Designing a minibinder against a STAS/SEC14 domain protein

The target is a STAS/SEC14 domain-containing protein from Flavobacteriaceae, possibly a single domain of a longer chain.

Target sequence: MDQPNHTVELDFSVLQFYDYYVVSRLREDVVFDRPQVKELVEVCNHYFEDRHFVYISQRVHNYNVNPTIYLKLEEARHLCGIAIVSQKTSALNMAAFEKNFAKVPFEVFLDLKEAQKWAKQMLKERR

Starting binder, 83 residues: NEEELEEYEEELEEEAIGLQNALKSILDYMEEIEESDEDEEEKEKELEFLAEARKKFQKFLKEVKEEIKRVREERERERRERQ

The two are predicted to dock like this:
Amino acid sequence: MDQPNHTVELDFSVLQFYDYYVVSRLREDVVFDRPQVKELVEVCNHYFEDRHFVYISQRVHNYNVNPTIYLKLEEARHLCGIAIVSQKTSALNMAAFEKNFAKVPFEVFLDLKEAQKWAKQMLKERR
Amino acid sequence: NEEELEEYEEELEEEAIGLQNALKSILDYMEEIEESDEDEEEKEKELEFLAEARKKFQKFLKEVKEEIKRVREERERERRERQ
Repeated sequence: MDQPNHTVELDFSVLQFYDYYVVSRLREDVVFDRPQVKELVEVCNHYFEDRHFVYISQRVHNYNVNPTIYLKLEEARHLCGIAIVSQKTSALNMAAFEKNFAKVPFEVFLDLKEAQKWAKQMLKERR
Repeated sequence: NEEELEEYEEELEEEAIGLQNALKSILDYMEEIEESDEDEEEKEKELEFLAEARKKFQKFLKEVKEEIKRVREERERERRERQ
């Protein structure tokens, strides 16, 4: 089943929650900085409670990501991995530098299906 | 061709802007840490991490700027040859 269990719409992103990962799609032309990430973390903590999860960011044309947001995102209680999905070369190059800020496993993918597969593996390793 | 070079330059310029914004964000966070009431040992560890990351971003930004210069010179040369 590729349908989400629950969808949350925020001013800056649409979040699609699954059993063990969330897919975040940033809206175009929005601010996505540490205050927005605080709200994102609160929503994720509420949904996942005691369950481990992976955060998947699906991005197109996003050059203004503050790389320090990952330090705030990793305040989510049971976050165990971060995946970035984009087909734009500049976004992929930028994500490689954002990885330097991650304290959990951080990977970059060309398509969502590969990120979802990786998320399932990350949760399997946490047993 | 000229369209391909224009698109390439636009992508490089977007990348440079993103790197510049990232560097500003790192510097702003470093200032926040310096002004915080965290333990000095923790501050030093965080600042060292951020300084290393900043260095990587600065190096990549320099490479992107050099490539932009190269592409602009190539486009200028092509414009002269067409006139």

The target site includes a helical stretch bearing S90, N93, M94, F97, N100 and F101, with K88 just before it. Alongside lie loop residues N64 to N66 and helical P67, T68 and L71, with R34 nearby. The binder meets this surface with two helices. All structures and binding outcomes here are computed predictions, not measurements. Each variant is compared with the parent sequence, the best design up to that point.

The first variant, E15L, N21K and F49H, underperforms badly in silico. In the parent, E15 hydrogen-bonds to target N93, N21 hydrogen-bonds to target N64, and F49 rests against target F101. Leucine cannot keep the first bond, and histidine makes the aromatic contact more polar. The variant has no reliable bound model, so these explanations are inferences, as they are wherever a model is lacking.

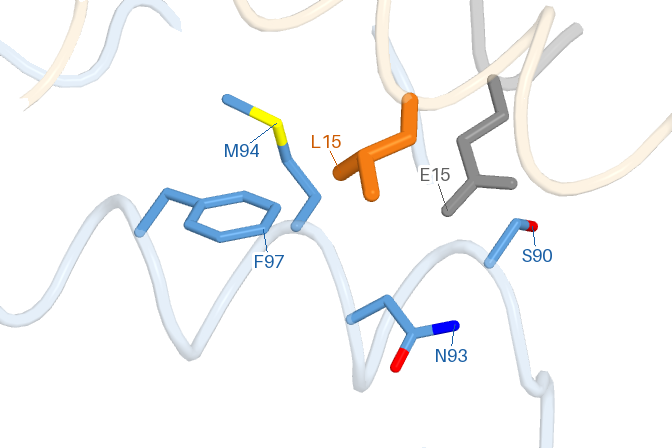
E15L near target S90, N93, M94 and F97, with the old side chain gray, the new one orange and target residues blue. In every panel, a dashed line is a polar contact in that particular model; the discussion ignores those that don't recur across predictions.

Y29I with F60I also underperforms by a wide margin, with no trustworthy model. The parent's Y29 lies against target T68 and L71, and its F60 against target N93 and F97. Shorter, branched isoleucines may fail to cover one or both patches.

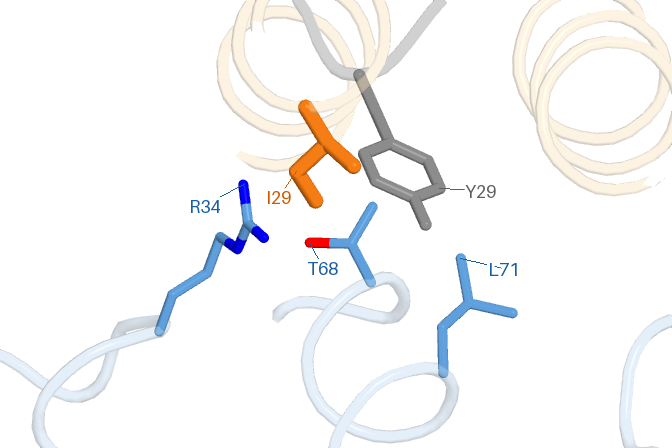
Y29I near target R34, T68 and L71.

The combination L19S, I26L and A53I underperforms in silico, and its placement is uncertain. In the parent, L19 touches target M94, while I26 and A53 both meet target F101. Serine gives up nonpolar surface, and the other edits reshape the fit around that ring.

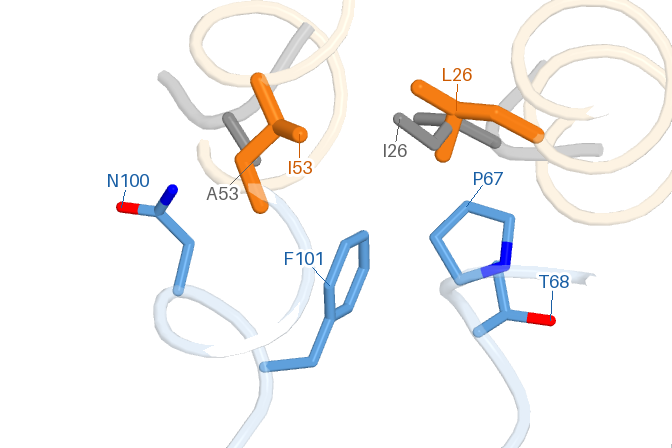
I26L and A53I near target P67, T68, N100 and F101.

Next come E15I, I17R and A22V, which underperform heavily and yield no dependable model. Isoleucine cannot make E15's hydrogen bond to target N93, and valine may crowd target P67, where A22 sits. The parent's I17 only grazes target N64.

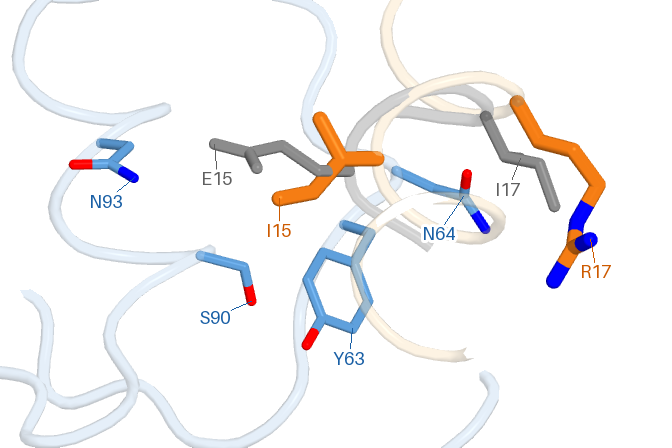
E15I and I17R, overlaid on the parent's pose, near target Y63, N64, S90 and N93.

With I17F, A22T and A53P, the binder underperforms in silico and cannot be placed reliably. Threonine puts a branch beside target P67, and phenylalanine enlarges a marginal position. Proline, lacking a backbone NH, may disturb the second helix opposite target F101.

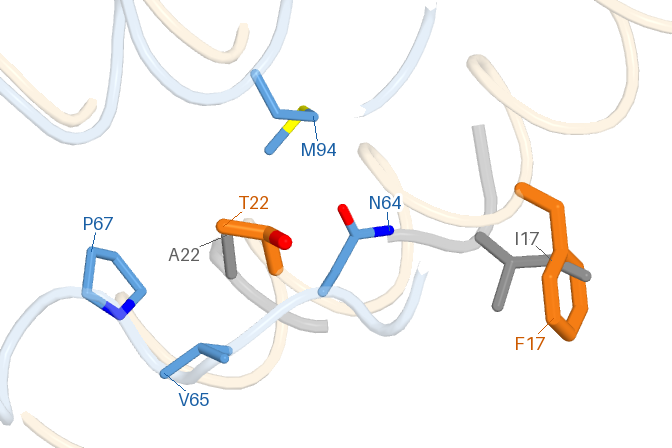
A22T and I17F near target N64, V65, P67 and M94.

The variant G18M, N21T and K56I underperforms, again without a clear binding mode. Methionine adds bulk where G18 skims target Y63 and M94. Threonine may be too short for N21's bond to target N64, and isoleucine cannot make K56's bond to target N100.

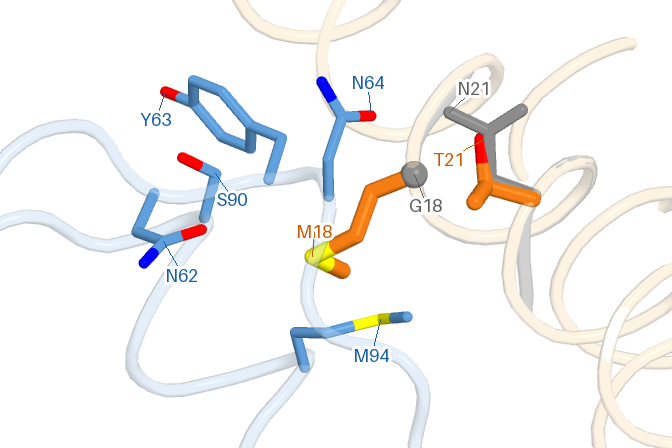
G18M and N21T, overlaid on the parent's pose, near target N62, Y63, N64, S90 and M94.

Pairing E15K with F60L gives a variant that greatly underperforms. Its position is unresolved, but lysine reverses the charge beside target S90 and N93, and leucine removes the ring that meets target F97. Either could be responsible.

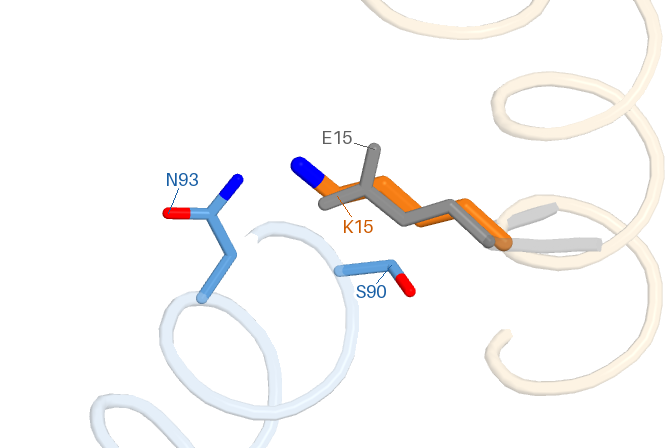
E15K, overlaid on the parent's pose, near target S90 and N93.

E14L, Y29E and F60L underperform together in silico, with no reliable model. Leucine at 14 cannot form the salt bridge to target K88, and the rings facing target L71 and F97 both disappear. The loss cannot be assigned to one edit.

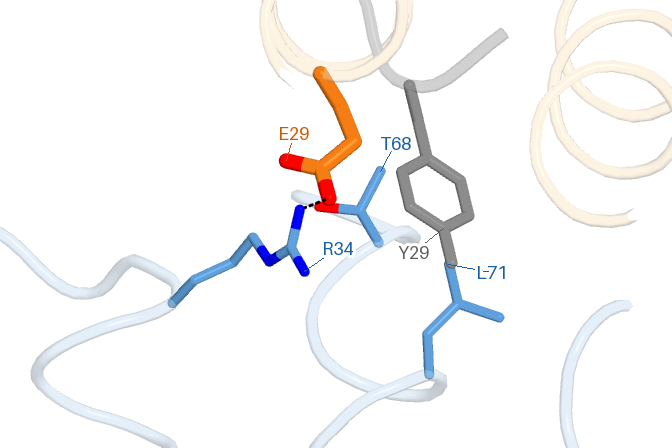
Y29E near target R34, T68 and L71.

The set G18M, S25I and F60E underperforms severely and has no settled placement. Isoleucine replaces the serine touching target N66, and methionine again enlarges position 18. Glutamate puts a charge against nonpolar target F97, which is probably costly.

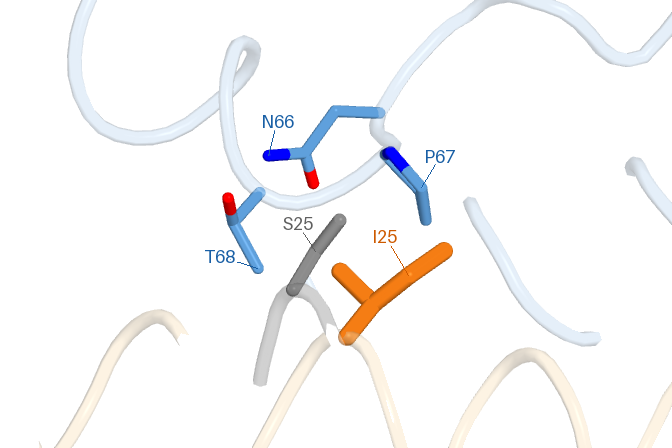
S25I near target N66, P67 and T68.

A variant carrying E14M, Y29A and F60Y underperforms in silico, its binding mode uncertain. Methionine cannot pair with target K88, and alanine offers little to target T68 and L71. Tyrosine keeps a ring at 60, but the other edits obscure whether its hydroxyl is tolerated.

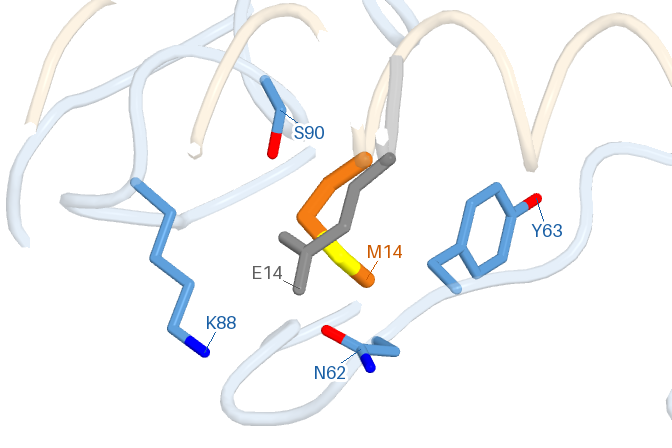
E14M near target N62, Y63, K88 and S90.

G18P, A22R and E32D underperform as well, without a credible model. Proline may bend the first helix, and arginine needs far more room beside target P67 than alanine does. Aspartate keeps the charge of E32 but has less reach toward its partner, target R34.

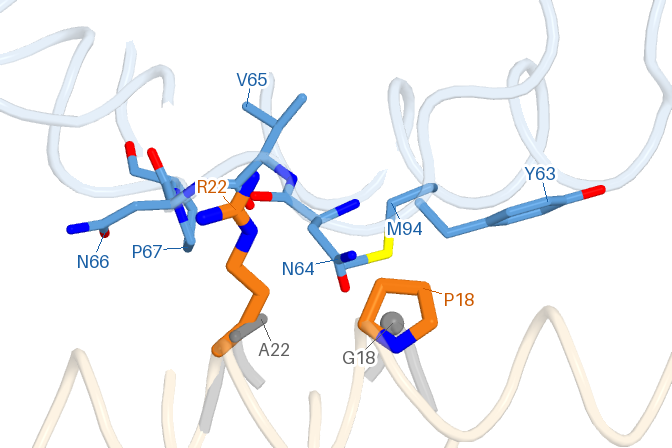
A22R and G18P, overlaid on the parent's pose, near target Y63 to P67 and M94.

The edits L19I, A22T and K56R underperform in silico and leave the placement in doubt. Although chemically mild, they put branches next to the helix backbone opposite target M94 and P67, and a broader charged group beside target F97. The fit here may be sensitive to shape.

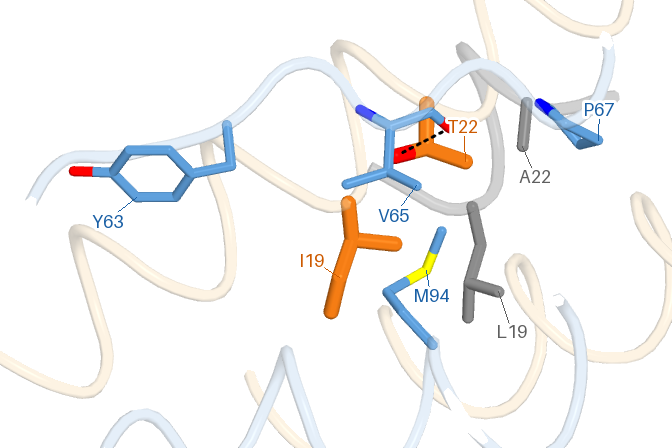
A22T and L19I near target Y63, V65, P67 and M94.

Combining A22R, Y29F and E32Q, the next variant underperforms sharply, with no dependable structure. Phenylalanine drops only the hydroxyl of Y29, and glutamine removes the charge that pairs with target R34. Crowding of target P67 by arginine is a plausible cause.

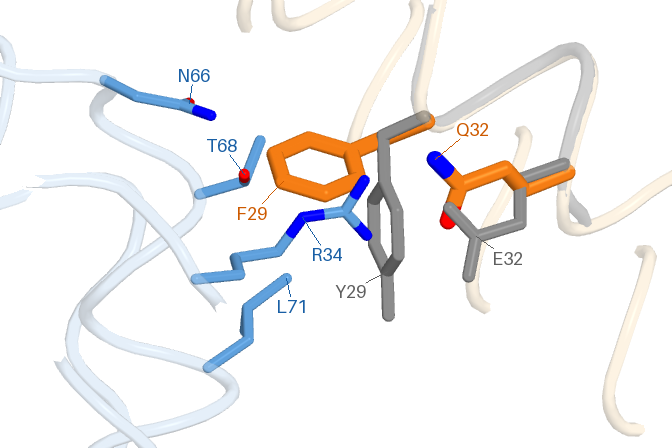
Y29F and E32Q, overlaid on the parent's pose, near target R34, N66, T68 and L71.

E11D with S25Y outperforms the parent sequence in silico. Where E11 has no steady contact, the shorter D11 forms a salt bridge with target K88 and hydrogen-bonds to the side chain and backbone of target S90. Aspartate often suits the start of a helix, where backbone NH groups are exposed. S25 touches only target N66, whereas the broad ring of Y25 spans V65, N66 and P67. Either edit could explain the gain, which comes despite K56 losing its bond to target N100. Both are carried forward.

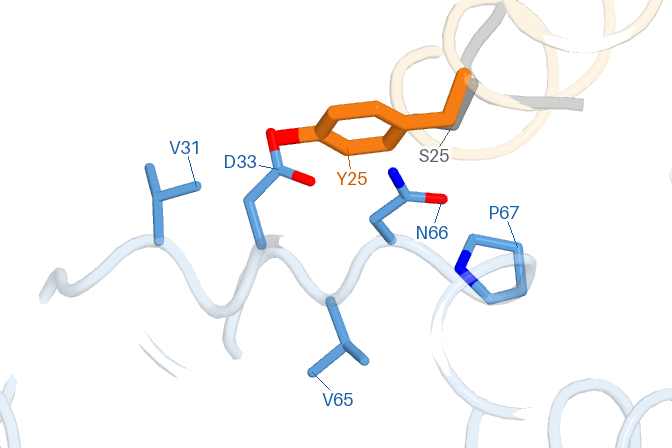
S25Y near target V31, D33, V65, N66 and P67.

E32G and F57L perform about level with the new parent in silico. Glycine gives up the salt bridge to target R34. Leucine keeps F57's contact with target F97 but loses P67 and F101, while binder I26 gains contact with that same F97 and binder F60 loses it. Neither the E32 bridge nor the F57 ring seems essential, but the parent stays unchanged.

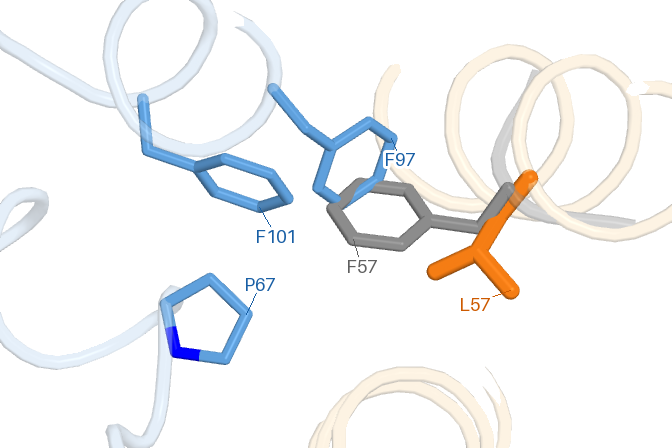
F57L near target P67, F97 and F101.

The variant A22K, E38Y and L50I underperforms by a large margin. K22 keeps alanine's contact with target P67 and adds target M94, a hydrogen bond to the V65 backbone and a salt bridge with E98. I50 fits more closely against target L71 and F101, while Y38 makes no steady contact. However, binder D11 loses its bonds to target K88 and S90. Accommodating lysine may shift the binder, so that new contacts cost more valuable ones.

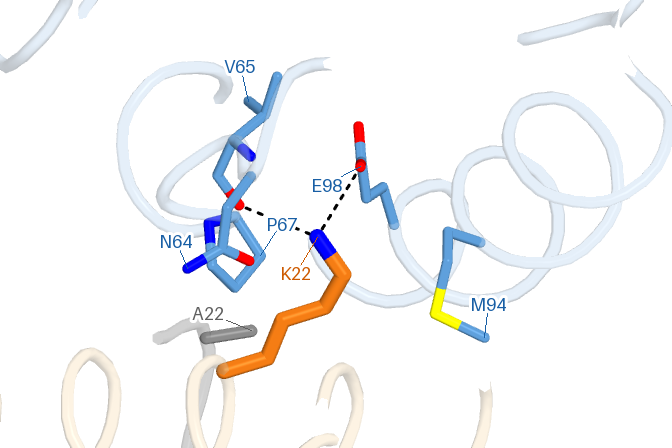
A22K near target N64, V65, P67, M94 and E98.

A22S, Y29E and A53Q outperform the parent in silico, and all are kept. Serine stays small and still touches target P67. E29 trades tyrosine's contact with target L71 for salt bridges to R34 and K72, while retaining T68. Q53 keeps alanine's contact with target F101 and adds a hydrogen bond to N100. These polar partners may explain the gain. Y29E appeared earlier in a losing variant, which shows why a group's outcome is no verdict on each edit.

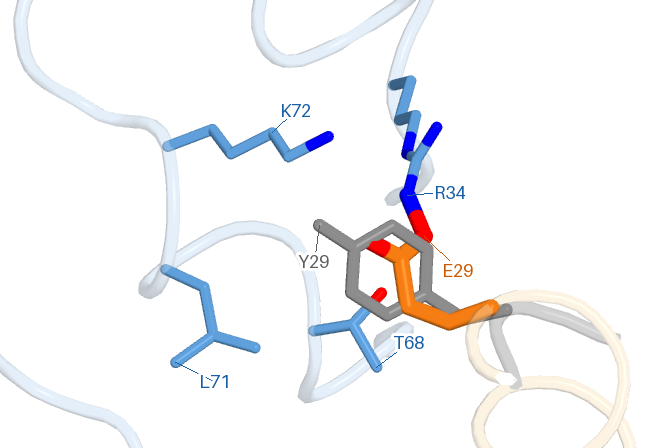
Y29E near target R34, T68, L71 and K72.

With E41K, K56L and F57A, the binder outperforms that parent in silico, and these edits carry forward. Position 41 has no steady target contact before or after. Leucine settles against target F97, which K56 now only brushes. A57 keeps contact with target F97 but gives up F101, and binder I26 now reaches F97 too. Removing the bulky ring may let the helices seat differently, since binder D11 gains contact with target T89 and binder E14 a hydrogen bond to target S90.

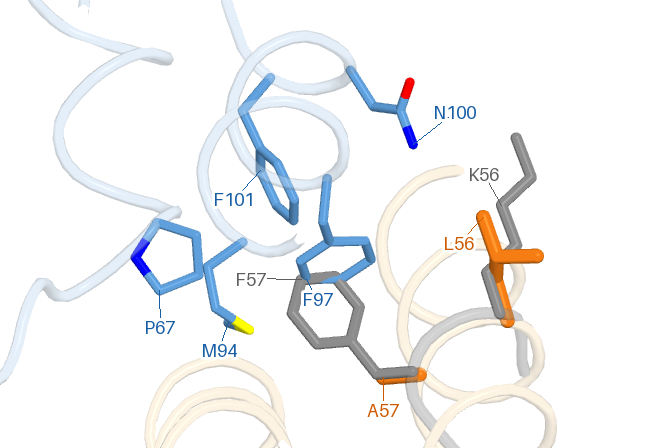
F57A and K56L near target P67, M94, F97, N100 and F101.

Y25L with L50T underperforms dramatically and gives no reliable model. The parent's Y25 hydrogen-bonds to target N64 and covers N64 through P67, which leucine is unlikely to match. L50 only skims target T68, L71 and F101, so losing the tyrosine is the likelier cause, though threonine could also weaken the second helix.

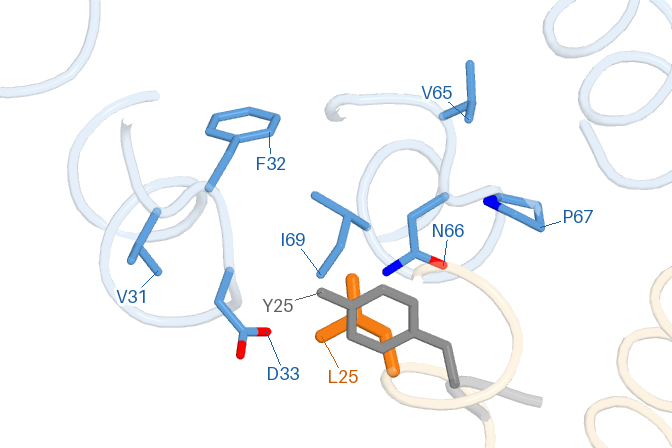
Y25L near target V31, F32, D33, V65, N66, P67 and I69.

The best design overall carries E11D, A22S, S25Y, Y29E, E41K, A53Q, K56L and F57A. It far outperforms the starting binder in silico, and its interface is modelled with confidence.

Final sequence: NEEELEEYEEDLEEEAIGLQNSLKYILDEMEEIEESDEDEKEKEKELEFLAEQRKLAQKFLKEVKEEIKRVREERERERRERQ

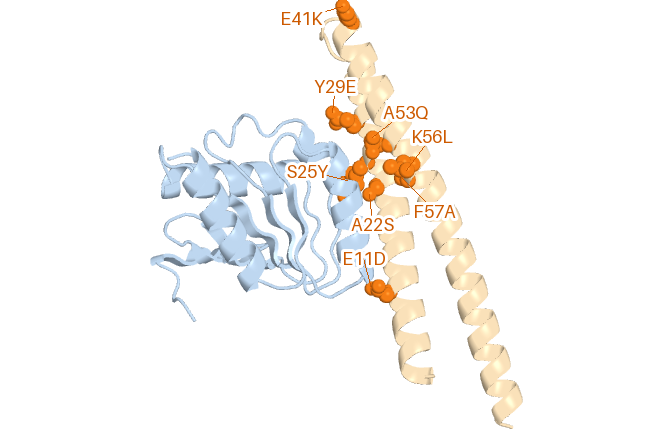
The final complex, with the target pale blue, the binder pale orange and side chains that differ from the start as orange spheres.

For this target, the predictions favor a largely nonpolar center with polar contacts around it. Binder I26, F49, L56, A57 and F60 cover target F97 and F101, while binder L19 meets target M94. Glutamine at 53 suits the border, touching both rings and bonding to target N100. Binder D11, E14 and E15 supply acidic groups to target K88, S90 and N93, and binder E29 pairs with target R34 and K72. Along target N64 to P67, the models favor asparagine at 21, a small residue at 22 and tyrosine at 25.

The predictions argue against branched or long side chains at 22, prolines within the helices, aliphatic residues at 25, and replacing E15 or F60. Because these edits always come in groups, each preference remains an inference.